Student: The target is a baseplate assembly protein from Pseudomonadota.

Target sequence: MYHALSAAADVMDASATSPAPGQVLVTVQSRTGDGTAPQALLDEVATILTNDDVRPLTDSVTVQSAKIVPYAIRGRVYTYAGTDSAVVMREALRSLQAYLDEAHRLGRDVPESAIKAKLFADGVQRVELESPAADIRISRTQAAYCTAIDIVHAGIDE

Starting minibinder: DDEDEEEFEYIVEKFEEDMREFEEEFEEYGEDLDEEELERTRRGFIRTIFVLAFIVLFRVFPEFAEEFMELFREL

Here is the predicted structure of the unmutated complex.
């Protein structure tokens, strides 16, 4: 048990689903990279799940890596006159990045409206989001991963 | 501190969602399985949830490891 716990430090998130009676599917998101779990991590999780220190599991448990759904963010931000646009943009991007880190979890949808909302820092007048064009729907065996952010200050507006 | 408490709450809510989703699917299974098979399936899933919660929580809260292991052995 305790040797397997060192691998636990590499697990960012995990989920369990039951695709059929008597079957349990365990999905593992790694802390590193885009969240894809390497086979070594999957093997260590499987070892913990089948450890004799605990009662045996059901007949069928399968351990797999999260399927990573990549997306990129592209858009434009307009700020109010009389504000420091550089400060406003920095805060908008900080807020967005914090949200994207939080959303990088199994089963966590990334709604287009949430992206817009996080870009609405104090001083932002309008956000025009080009990508993603629709909500990113994420199953419990998937995790979304943002590969690029291209948000520009497009002007001042009233 | 506050970040630890938020992470703990996220972990608990995440696995509560897994349990809720399982219960919905489990009601669908119940139409096709006998009582013993249903109980084995439910127990296996609950045990799996506890192990996964332990793995994730140990990363953030290693001080609970011994207490959690003892609770898990009762399952």
């Amino acid at each position: 048990m305790y040797h397997a716990l060192s691998a636990a430090a590499d697990v960012m998130d995990a989920s369990a689903t039951s695709p059929a009676p008597g079957q349990v599917l365990v999905t593992v998101q790694s802390r590193t990279g885009d969240g894809t779990a390497p086979q070594a991590l999957l093997d260590e999780v499987a070892t913990i799940l089948t450890n004799d220190d605990v009662r045996p599991l059901t007949d069928s448990v399968t351990v797999q890596s999260a399927k990573i759904v990549p997306y990129a963010i592209r858009g434009r931000v307009y700020t109010y006159a009389g504000t420091d646009s550089a400060v406003v943009m920095r805060e908008a991007l900080r807020s967005l990045q914090a949200y994207l880190d939080e959303a990088h979890r199994l089963g966590r949808d990334v709604p287009e409206s949430a992206i817009k909302a996080k870009l609405f820092a104090d001083g932002v007048q309008r956000v025009e989001l080009e990508s993603p064009a629709a909500d990113i729907r994420i199953s419990r065996t998937q995790a979304a991963y943002c590969t690029a952010i291209d948000i520009v200050h497009a002007g001042i507006d009233e | 501190d506050d970040e630890d408490e938020e992470e703990f709450e996220y972990i608990v809510e995440k696995f509560e969602e897994d349990m809720r989703e399982f219960e919905e699917e489990f009601e669908e299974y119940g139409e096709d399985l006998d009582e013993e098979e249903l109980e084995r399936t439910r127990r296996g899933f609950i045990r799996t949830i506890f192990v996964l919660a332990f793995i994730v929580l140990f990363r953030v809260f290693p001080e609970f490891a011994e207490e959690f292991m003892e609770l898990f052995r009762e399952l």

Tutor: Every structure and outcome here is predicted, and none is measured.

Student: The first step is D18N/E21R. Binder D18 and E21, in helix 1, both form salt bridges with target R140, and D18 also contacts target S15 and A16. Is this favourable or unfavourable for binding?

Tutor: Strongly unfavourable, by prediction. The complex cannot be modelled reliably. Removing two negative charges and adding a positive one near R140 may cause repulsion, but neither substitution is isolated.

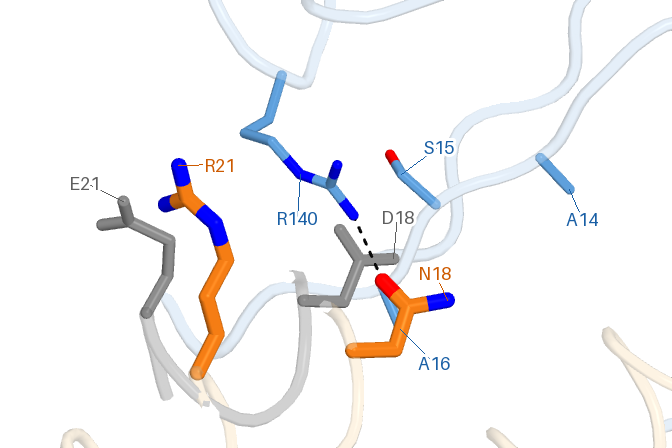
D18N/E21R near target A16 and R140, with old side chains gray, new ones orange and target residues blue. The close-ups each come from a single predicted structure, whose polar contacts are dashed; a bond that most other predictions lack is treated as absent in the text.

Student: Binder V56 grazes target V11, M12 and A14, while binder M69 rests on target M1. Is V56L/M69Y predicted to bind better?

Tutor: Yes, and it becomes the parent. L56 meets target D13, while Y69 keeps M1 and hydrogen-bonds to target D53. Extra reach at either position could explain the gain.

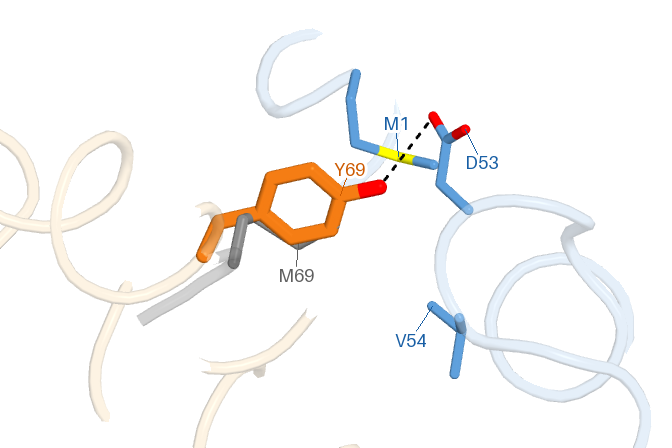
M69Y near target M1, D53 and V54.

Student: Suppose I49Y is introduced, where the isoleucine only brushes target A16. What happens to binding?

Tutor: It probably weakens. Y49 presses against A16, but despite gains elsewhere, binder F15 loses target A14 and binder D18 loses its hydrogen bond to the A16 backbone. The ring may push its neighbours aside.

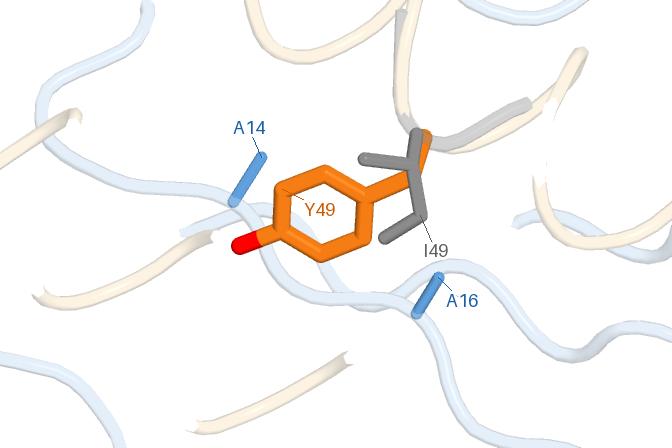
I49Y beside target A14 and A16.

Student: Binder F72 lies against target V54. Is F72Y neutral for binding?

Tutor: Yes, it is predicted neutral, so the parent stays. Y72 keeps V54, and both it and binder L75 gain hydrogen bonds to target R55. These may merely replace bonds to water.

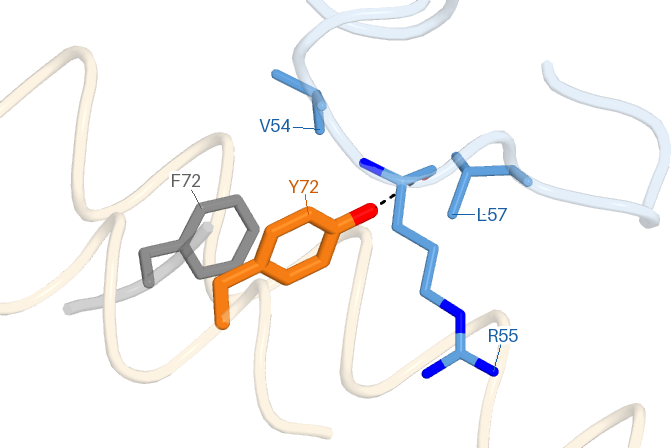
F72Y near target V54 and R55.

Student: Binder D18 contacts target S15, A16 and R140, and binder R40 skims target T58. Is D18S/R40E favourable or unfavourable?

Tutor: Neither; it looks neutral in the model and is not kept. S18 of the binder hardly reaches A16 or R140, and E40 stays marginal. The salt bridge at 18 seems dispensable, unless R40E compensates.

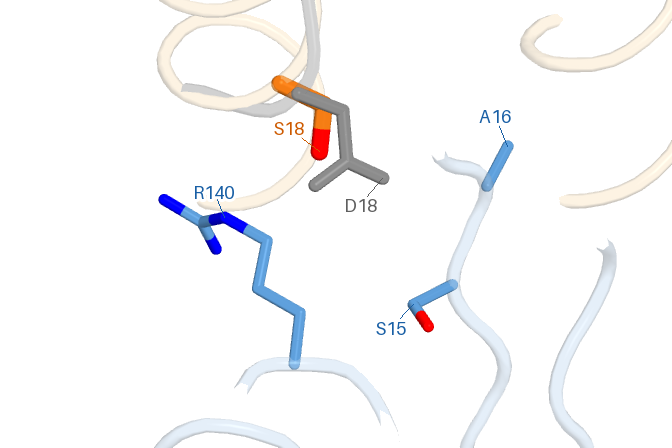
D18S near target S15, A16 and R140.

Student: In helix 2, binder T41 just reaches target G22, and binder F58 sits on target L5. Is T41H/F58K the better binder?

Tutor: Yes, predicted better, and both substitutions carry forward. H41 hydrogen-bonds to target S18 and D59 and nestles against P21 and G22, while K58 lies along target Y2 and L5. Histidine can donate and accept hydrogen bonds, so bridging two target loops is a plausible cause, though K58 may contribute.

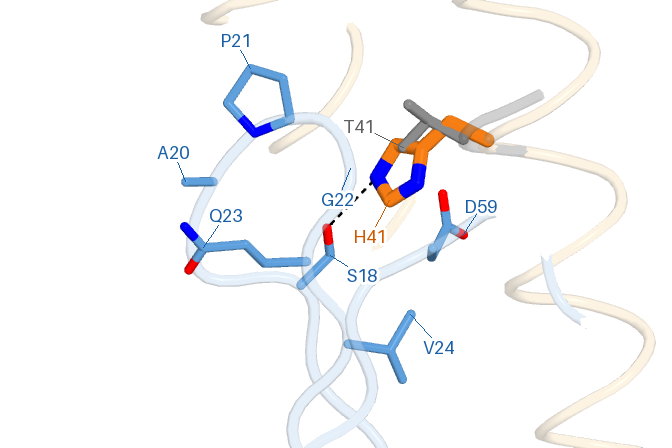
T41H among target S18, P21, G22 and D59.

Student: Binder F45 covers target A16, T17, S18 and V24, and binder F72 touches target M1 and V54. What would F45R/F72M do?

Tutor: Binding is expected to weaken. R45 keeps V24 and hydrogen-bonds to S18 but gives up A16 and T17, and M72 retains only V54. Helix 1 also loses contacts with A16 and S18. Flexible chains probably cover these surfaces less well than rings.

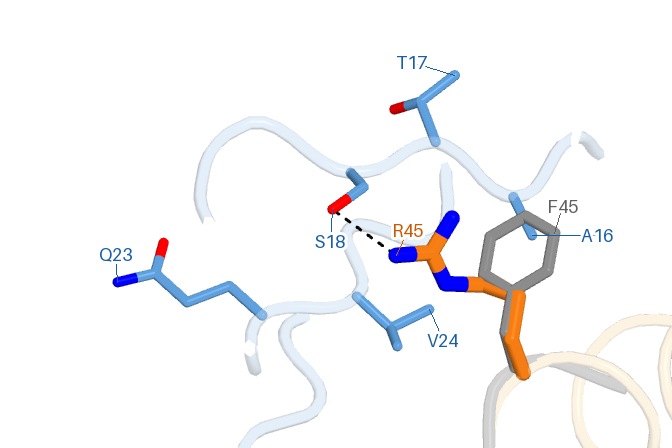
F45R against target A16, T17, S18 and V24.

Student: Binder L33 leans on target P21, and binder G44 scarcely meets target L57 and D59. Is L33F/G44N neutral?

Tutor: Yes, computed as neutral, leaving the parent unchanged. F33 keeps P21 and N44 fits against L57 and D59. Binder E25 and Y29 each lose a contact, which may offset that.

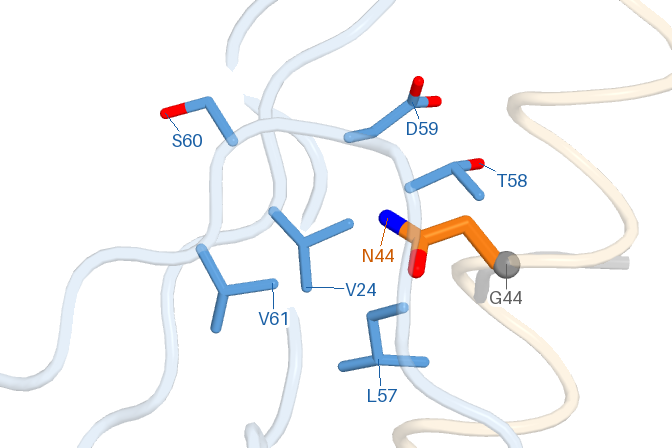
G44N near target L57 and D59.

Student: F45H/L75Q changes the binder's ring over target A16, T17, S18 and V24, and its terminal leucine, whose backbone bonds to target R55. Favourable or unfavourable?

Tutor: Predicted unfavourable. Q75 preserves the backbone bond, but H45 loses A16, and binder D18 and F22 lose contacts nearby. Both replacements of F45 suggest that this patch prefers a nonpolar ring, although each comes with a second substitution.

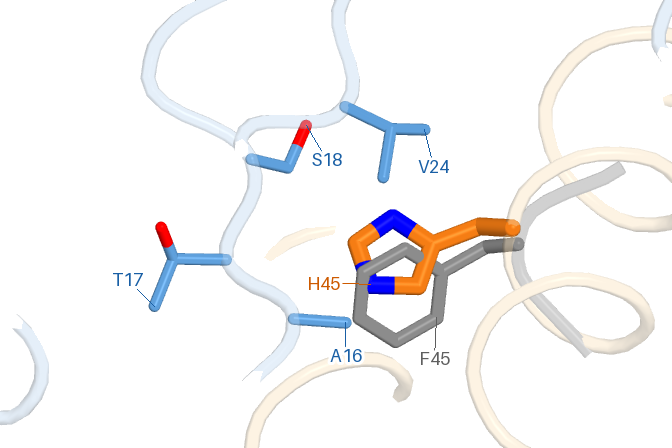
F45H against target A16, T17, S18 and V24.

Student: Binder E7 forms a salt bridge with target R105, and binder L52 rests on target A14, S15, A16 and V26. Is E7K/L52H predicted to be better?

Tutor: No, far worse, with no dependable placement of the binder. Lysine could repel R105, and histidine brings polar atoms onto a largely nonpolar strand surface. Either or both may be responsible.

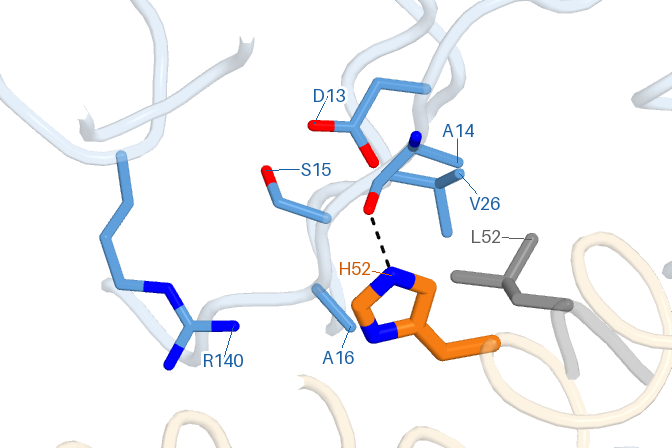
L52H near target A14, S15, A16 and V26.

Student: Suppose F72Y is made in the current parent, where F72 touches target M1 and V54. What happens?

Tutor: Probably little change in binding, so F72 stays. Y72 holds V54 but loses M1, and this time the hydroxyl appears to find no partner.

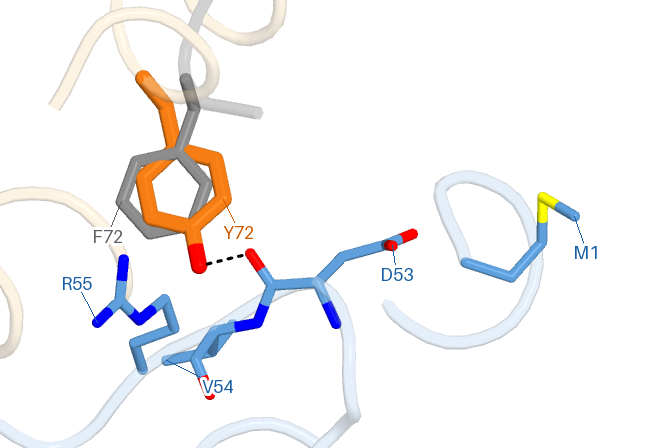
F72Y near target M1 and V54.

Student: Binder T48 touches target V24, and binder Y69 touches target M1. Is T48I/Y69L a neutral change?

Tutor: Yes, by prediction, and it is not kept. I48 adds target L49 and L57, L69 shifts to target Y2 and L5, and binder K58 gains bonds to the target backbone. The contacts do not explain why this brings no benefit.

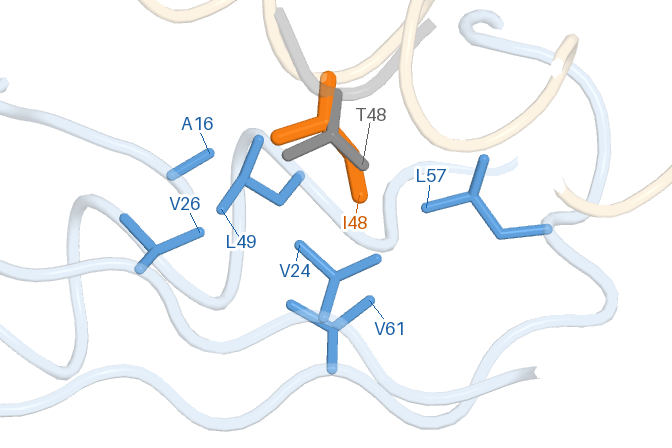
T48I among target V24, L49 and L57.

Student: Binder E7 pairs with target R105, while Y29, in a binder loop, hydrogen-bonds to target S18 and covers A20 and P21. Does E7Y/Y29N favour binding?

Tutor: No, it is modelled as unfavourable. Y7 only grazes target M12, and N29 keeps just P21. The lost salt bridge, the shorter reach at 29, or both may account for it.

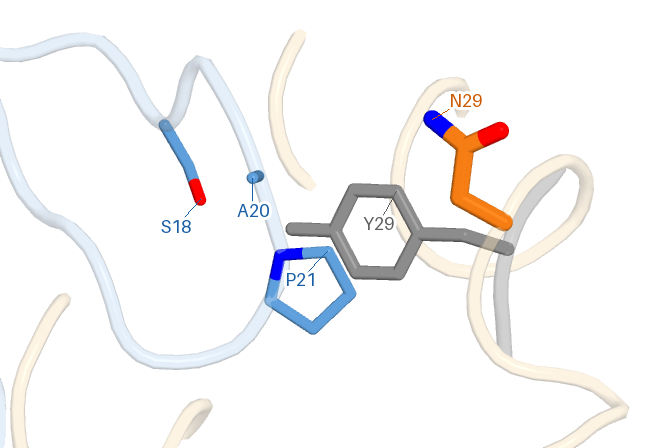
Y29N beside target S18, A20 and P21.

Student: Binder G44 makes only glancing contact with target L57 and D59. Is G44N alone predicted to bind better?

Tutor: No, comparably, so glycine remains. N44 meets L57, but binder H41 loses its hold on D59. The added side chain seems to trade one contact for another.

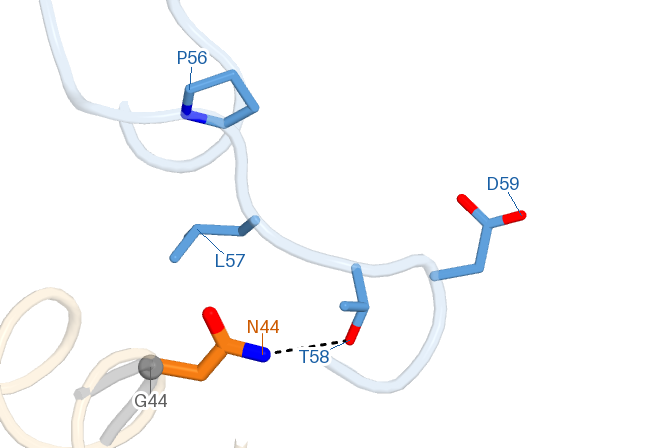
G44N beside target L57, T58 and D59.

Student: Binder D18 bonds to the backbone of target A16 and forms a salt bridge with target R140. What would D18N do alone?

Tutor: Binding is expected to improve, and this becomes the parent. N18 keeps the backbone bond and hydrogen-bonds to R140. An amide, both donor and acceptor, may suit the strand edge better than aspartate while retaining reach that serine lacks. This also points to E21R, or the combination, as the trouble in the first step, although that parent differs.

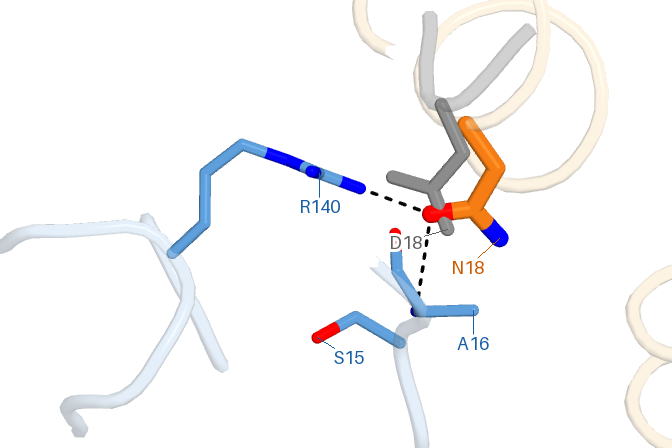
D18N near target S15, A16 and R140.

Student: Binder L52 now touches target A14, S15, V26 and L49. Is L52V neutral?

Tutor: No, it is predicted to be detrimental. V52 reaches only A14. Valine is still nonpolar but shorter, so this site apparently needs enough length as well as hydrophobic character.

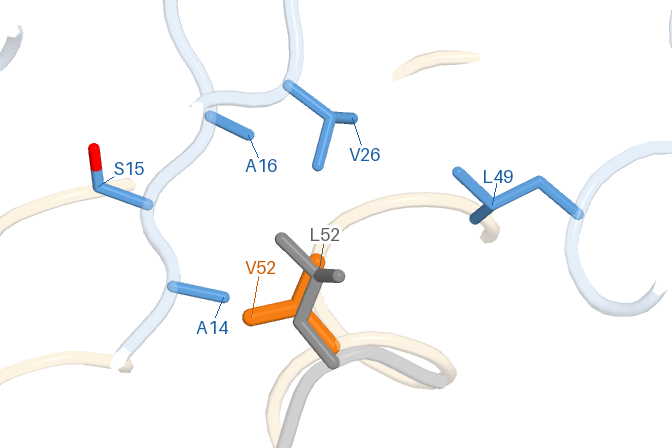
L52V among target A14, S15, V26 and L49.

Student: Which design is best overall?

Tutor: The one carrying D18N/T41H/V56L/F58K/M69Y. It is predicted to bind far better than the start, with a confidently modelled interface.

Final sequence: DDEDEEEFEYIVEKFEENMREFEEEFEEYGEDLDEEELERHRRGFIRTIFVLAFILLKRVFPEFAEEFYELFREL

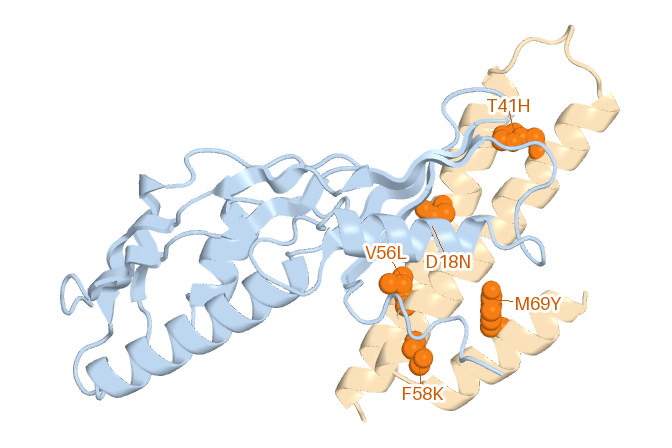
The final complex, with the target pale blue, the binder pale orange and side chains that differ from the start as orange spheres.

Student: What does this target want from a binder?

Tutor: The predictions favour a nonpolar centre on helix 2, with phenylalanine at 45 over target A16 and V24 and leucine at 52 reaching target A14, V26 and L49. Around it they favour hydrogen-bonding side chains: asparagine at 18 for target A16 and R140, histidine at 41 between target S18 and D59, and tyrosine at 29 along target S18 to P21. Glutamates at 7 and 21 appear to suit target R105 and R140.

Of these positions, only 18 and 52 are tested singly, so the other preferences are less certain. Binder L56, K58 and Y69 likewise arrive in pairs, and Y69 ends up against target A4 and L5, without its bond to D53.

The predictions argue against positive charges facing those arginines, polar replacements at 45 or 52, a shorter chain at 52 and a bulky tyrosine at 49. Extra contacts at binder positions 44, 48 and 72 bring no clear predicted gain.